Student: The target is the NADH-dependent FMN reductase SfnE: MSTPLNVVALSGGTSRPSRTLALTEAILAELAEHLHIKPHLIELGEIARPLGSALWRSELPEAVEQQLRLVEKADLLVVTTPVYRGSFTGHFKHLFDLIGQDALVDTPVLLAATGGSERHALVLDHQLRPLFSFLQALTLPIGVFASQAEMADYRVSSAALAARIRLAAERAVPLFGAHHALRKSA

The starting nanobody, numbered sequentially, is: EVQLVESGGGLVQAGGSLRLFCAASGFAFYISLMAWLRQAPGKRREWVADINMSGNTNYADSVKDRFTISRDNAKNTVSLQMNSLKPEDTAIYFCARALNLWSDEPLENESDYAYWGQGTQVTVSS

Tutor: All structures and binding changes here are computed predictions, unconfirmed by measurement.

Student: What does S54D do in the binder's CDR2?

Tutor: Ser54 has no steady target contact. The substitution is predicted to boost binding, probably because Asp54 hydrogen-bonds to target His36. Binder Ala28 and Arg97 also gain polar contacts with target Glu25, while Met53 leaves target Ala32. This candidate becomes the parent sequence.

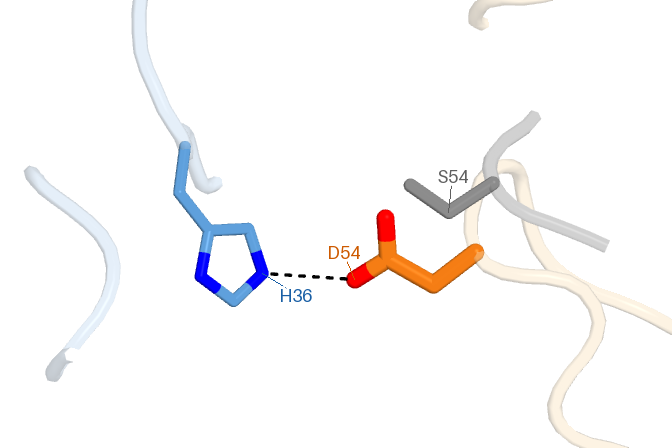
S54D beside target His36, with the old side chain gray, the new one orange and target residues blue. These views use one predicted model apiece and draw its polar contacts as dashes; the description keeps to bonds found in a majority of the models.

Student: What about A28N with Y30R, in CDR1?

Tutor: Ala28 makes a backbone hydrogen bond to target Glu25, and Tyr30 rests against Ala32 and Glu33 on that helix. The pair is predicted to boost binding and joins the parent sequence. Asn28 keeps the bond and adds packing, while Arg30 meets target Ala29 and salt-bridges Glu33. Binder Ile31 picks up Glu25, though Asp54 loses its hydrogen bond. Charge pairing may help, but neither substitution earns separate credit.

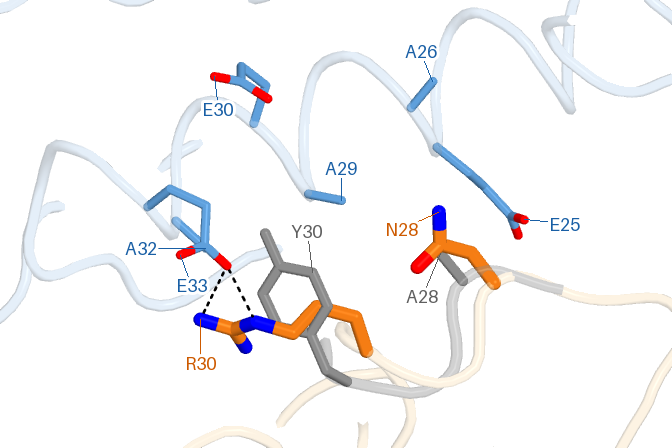
A28N and Y30R near target Glu25, Ala29, Ala32 and Glu33.

Student: And F27S, also in CDR1?

Tutor: Phe27 only grazes target Glu25. Serine is predicted to diminish binding sharply. Ser27 and Asn28 gain hydrogen bonds to Glu25, but it loses Ile31's packing and Arg97's salt bridge. The ring may support the loop's shape.

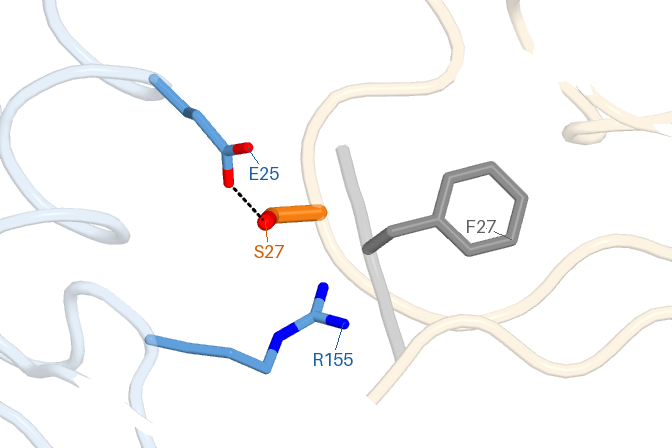
F27S with target Glu25 and Arg155.

Student: How does L101V fare in CDR3?

Tutor: Leu101 lies against Pro39 in a target strand. Valine is predicted to diminish binding greatly, leaving no reliable pose. Its shorter, beta-branched side chain may fit poorly.

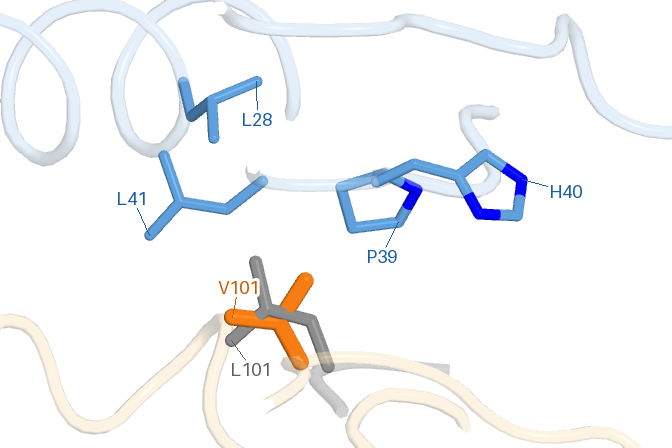
L101V near target Leu28, Pro39 and Leu41.

Student: And L101M?

Tutor: Replacing the same Pro39 contact, this candidate is also predicted to diminish binding greatly. Met101 reaches target Glu25, Leu28, Pro39 and Leu41, and binder Asp54 regains its hydrogen bond, while Asn28 loses its packing. These contacts don't explain the drop; leucine's particular shape may matter.

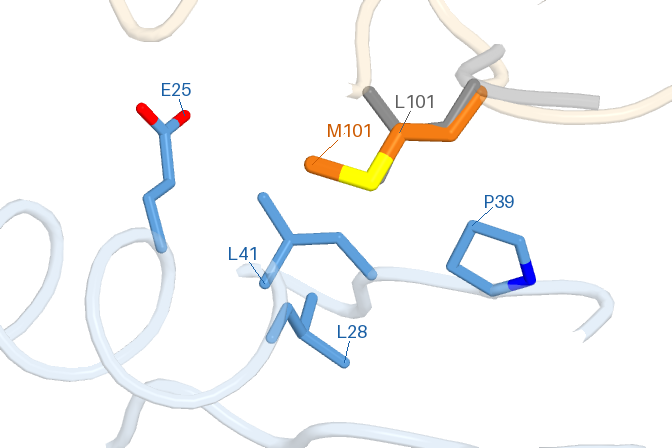
L101M among target Glu25, Leu28, Pro39 and Leu41.

Student: What if I31M accompanies L101V?

Tutor: Ile31, in CDR1, nestles against target Glu25, Leu28 and Ala29, and Leu101 against Pro39. Predicted binding is much diminished, with no dependable placement. L101V is already damaging alone, so methionine's share is unclear.

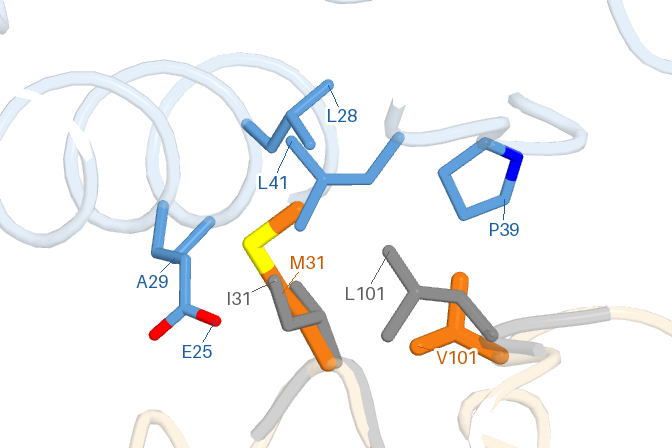
I31M and L101V overlaid on the parent's pose, near target Leu28, Ala29 and Pro39.

Student: How about N28L with D104T?

Tutor: Asn28 contacts target Glu25, and Asp104, in CDR3, salt-bridges target Lys38. Together the substitutions are predicted to diminish binding severely, and the pose is uncertain. Threonine cannot keep the charge pair, though either change could be responsible.

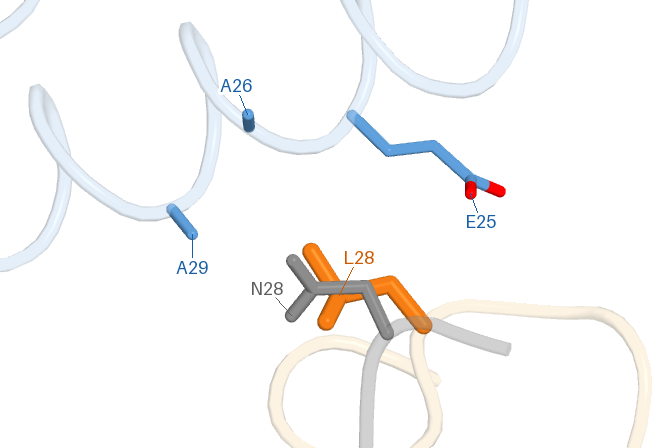
N28L beside target Glu25, Ala26 and Ala29.

Student: What happens with F27H?

Tutor: Phe27 has just its light touch on target Glu25. Histidine is predicted to diminish binding steeply, and merely brushes target Ala22, Glu25, Tyr154 and Arg155. Like serine, this polar ring may lack the hydrophobic bulk the loop needs.

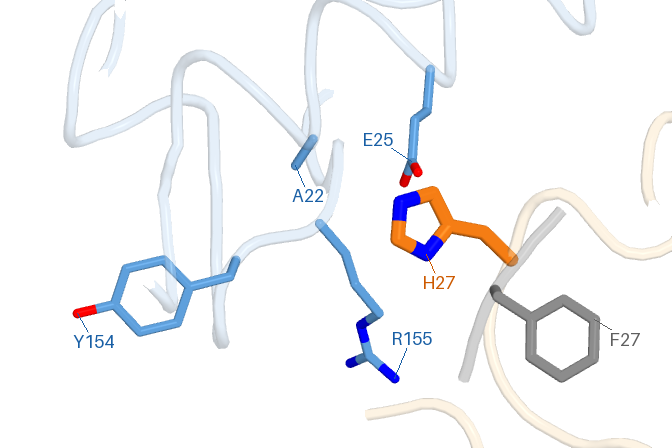
F27H, with the parent overlaid on the new pose, near target Ala22, Glu25, Tyr154 and Arg155.

Student: And R30W with L101M?

Tutor: Arg30 engages target Ala29 and Glu33, while Leu101 meets Pro39. The prediction is greatly diminished binding, without a credible pose. Tryptophan cannot form the salt bridge, but L101M alone could account for the result.

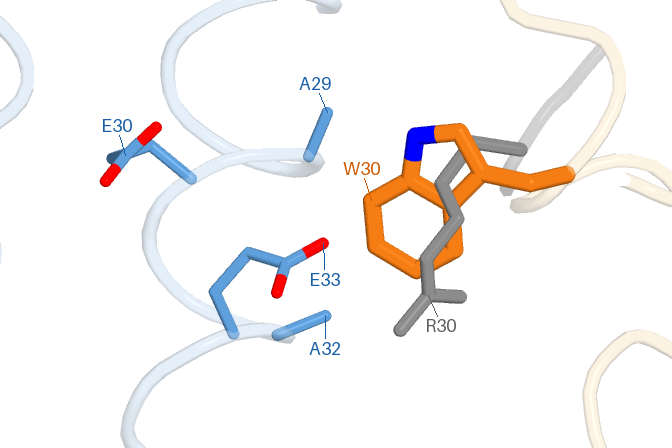
R30W near target Ala29, Ala32 and Glu33.

Student: Suppose I31Y accompanies L101M instead?

Tutor: Ile31 sits against the target helix and Leu101 against the strand. This pair too is predicted to diminish binding heavily, with new contacts unresolved. Tyrosine may crowd the helix, but L101M obscures its effect.

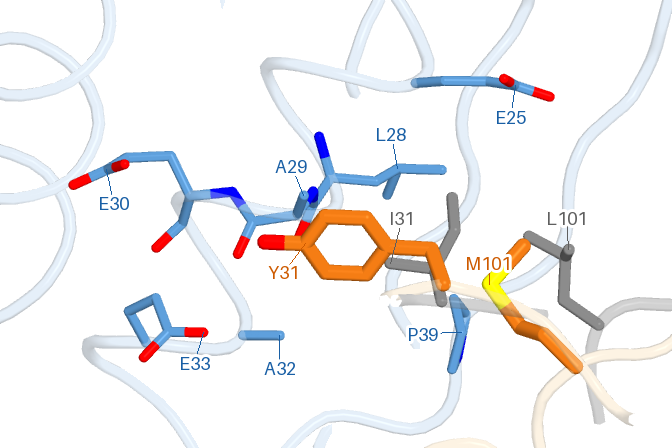
I31Y and L101M overlaid on the parent's pose, near target Glu25, Leu28, Ala29 and Pro39.

Student: What do N28S and W102L do together?

Tutor: Asn28 touches target Glu25, and Trp102, in CDR3, lies across target Lys38 and Pro39. They are predicted to diminish binding markedly when replaced this way, and no trustworthy pose emerges. Losing the broad ring is a plausible cause, though not isolated here.

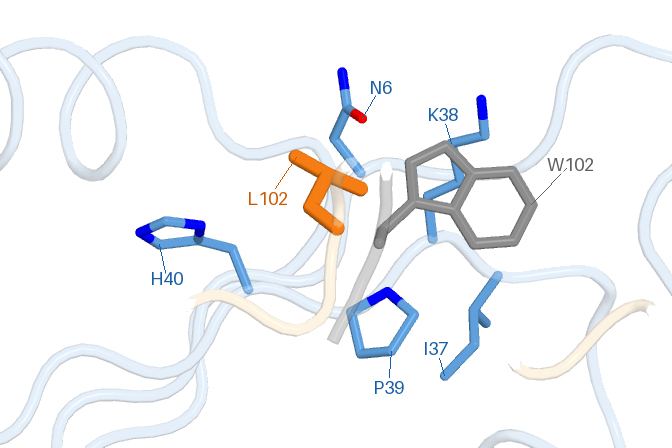
W102L beside target Ile37, Lys38 and Pro39.

Student: And W102F alone?

Tutor: At that same Lys38 and Pro39 contact, phenylalanine is predicted to diminish binding sharply, leaving the placement unclear. Aromatic character alone seems insufficient.

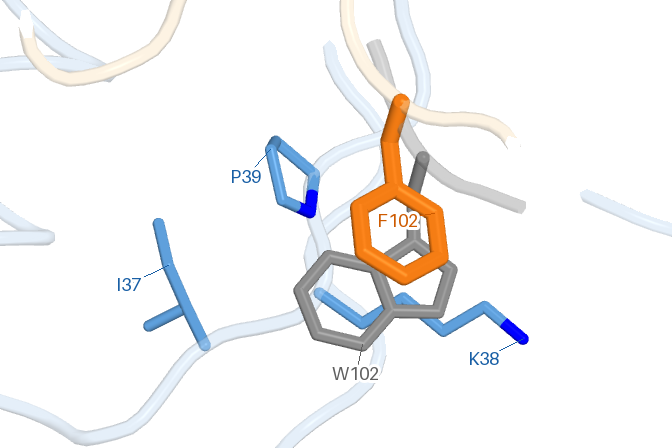
W102F with target Ile37, Lys38 and Pro39.

Student: What about W102E?

Tutor: This puts a negative charge where tryptophan meets target Lys38 and Pro39. Binding is predicted to diminish greatly, with no convincing pose. Any attraction to the lysine apparently cannot replace the ring's packing.

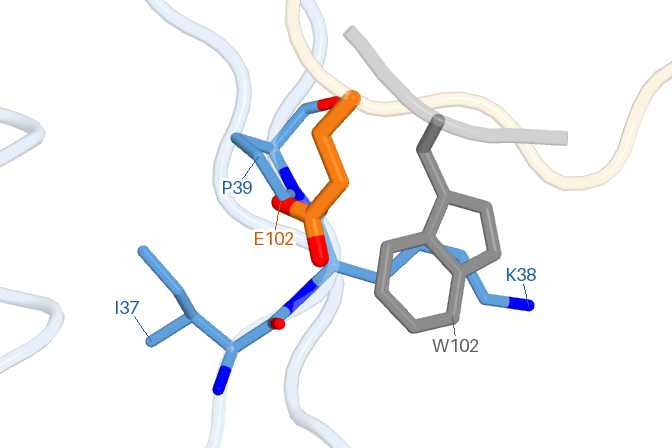
W102E overlaid on the parent's pose, beside target Ile37, Lys38 and Pro39.

Student: How does I31K fare?

Tutor: Ile31 contacts target Glu25, Leu28 and Ala29. Lysine is predicted to diminish binding severely, and its contacts cannot be assigned. Burying a charge against leucine and alanine is probably costly, even with glutamate nearby.

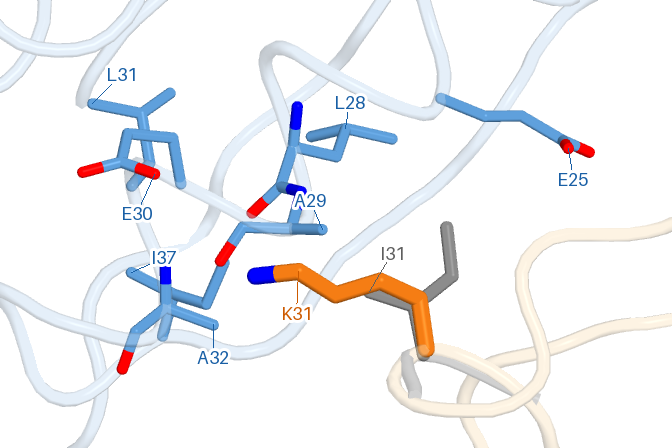
I31K overlaid on the parent's pose, near target Glu25, Leu28 and Ala29.

Student: And D54Y?

Tutor: In the parent sequence, Asp54 only skims His36 in a target loop. Tyrosine is predicted to boost binding and is carried forward. It packs against His36 and hydrogen-bonds to the backbone of target Ile37, suggesting that its ring and longer reach suit this spot.

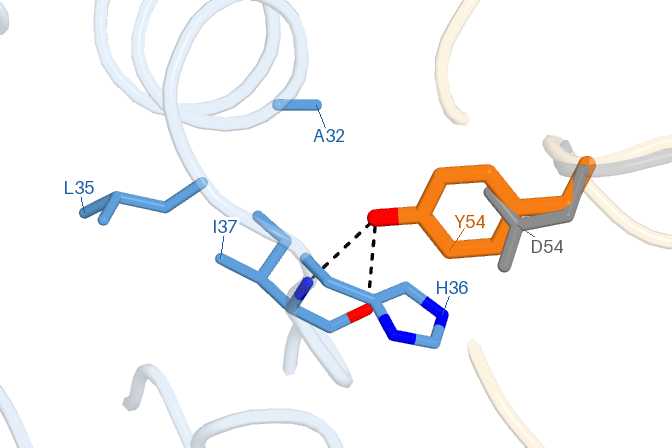
D54Y near target Ala32, Leu35, His36 and Ile37.

Student: What does N28R do?

Tutor: Asn28 offers target Glu25 packing and a backbone hydrogen bond. Arginine is predicted to diminish binding. It lies against target Glu25 and Ala26, but the hydrogen bond and binder Arg97's salt bridge disappear. Perhaps a second arginine disturbs the arrangement around Glu25.

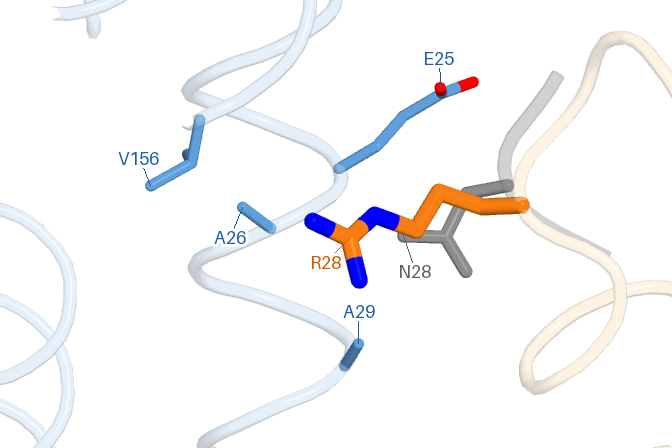
N28R with target Glu25, Ala26, Ala29 and Val156.

Student: How about F27Q with W102M?

Tutor: Phe27 lightly touches target Glu25, while Trp102 covers Lys38 and Pro39. Greatly diminished binding is predicted, with the pose unsettled. Both positions tolerate other replacements poorly, so either lost ring could contribute.

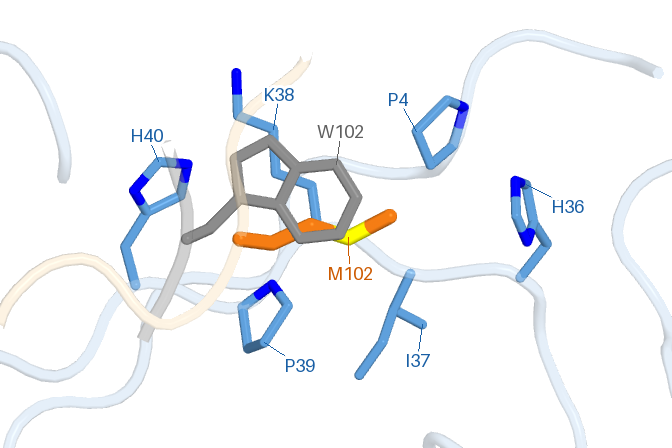
W102M near target Ile37, Lys38 and Pro39.

Student: And R97Y, in CDR3?

Tutor: Arg97 salt-bridges target Glu25. Tyrosine is predicted to diminish binding drastically and gives no reliable pose, plausibly because the charge pair is gone.

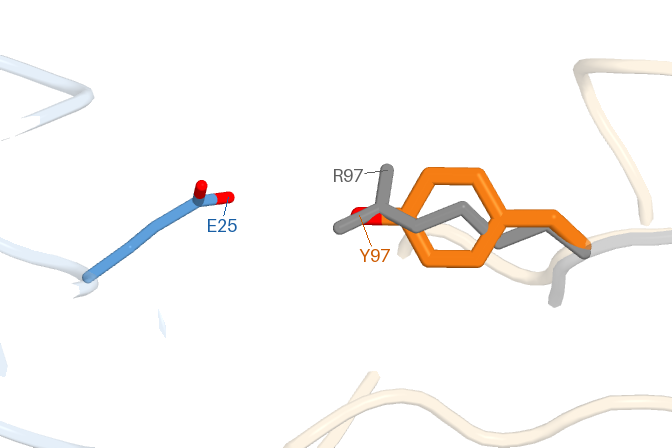
R97Y overlaid on the parent's pose, beside target Glu25.

Student: Which candidate ranks best overall?

Tutor: The one carrying A28N, Y30R and S54Y, together predicted to boost binding greatly over the start: EVQLVESGGGLVQAGGSLRLFCAASGFNFRISLMAWLRQAPGKRREWVADINMYGNTNYADSVKDRFTISRDNAKNTVSLQMNSLKPEDTAIYFCARALNLWSDEPLENESDYAYWGQGTQVTVSS

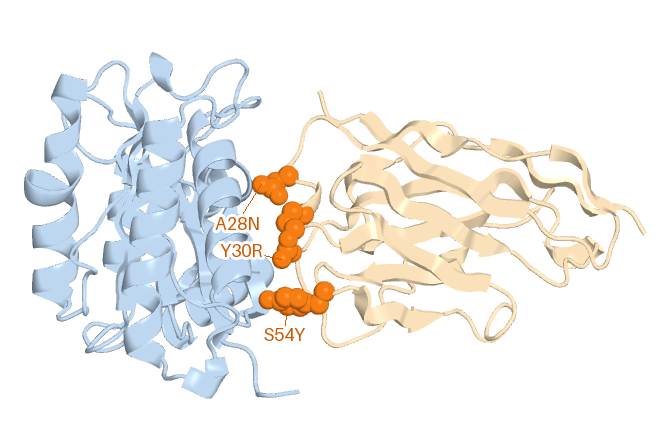
The final complex, with the target pale blue, the binder pale orange and side chains differing from the start as orange spheres.

Student: What does this target want from a binder?

Tutor: The predictions favor complementary charges around closely fitted hydrophobic contacts. Binder Arg97, Arg30 and Asp104 pair with target Glu25, Glu33 and Lys38, respectively. Binder Ile31 fits the helix, while Met53, Leu101 and Trp102 gather around target Pro39. Hydrogen bonds link binder Asn28 to target Glu25, Tyr54 to the Ile37 backbone, and Tyr115 to Arg16.

They disfavor polar replacements for binder Phe27, arginine at 28, lysine at 31, tyrosine at 97 and smaller side chains at 102. Even valine or methionine at 101 fares poorly, so shape appears to matter more than simply touching more of the target.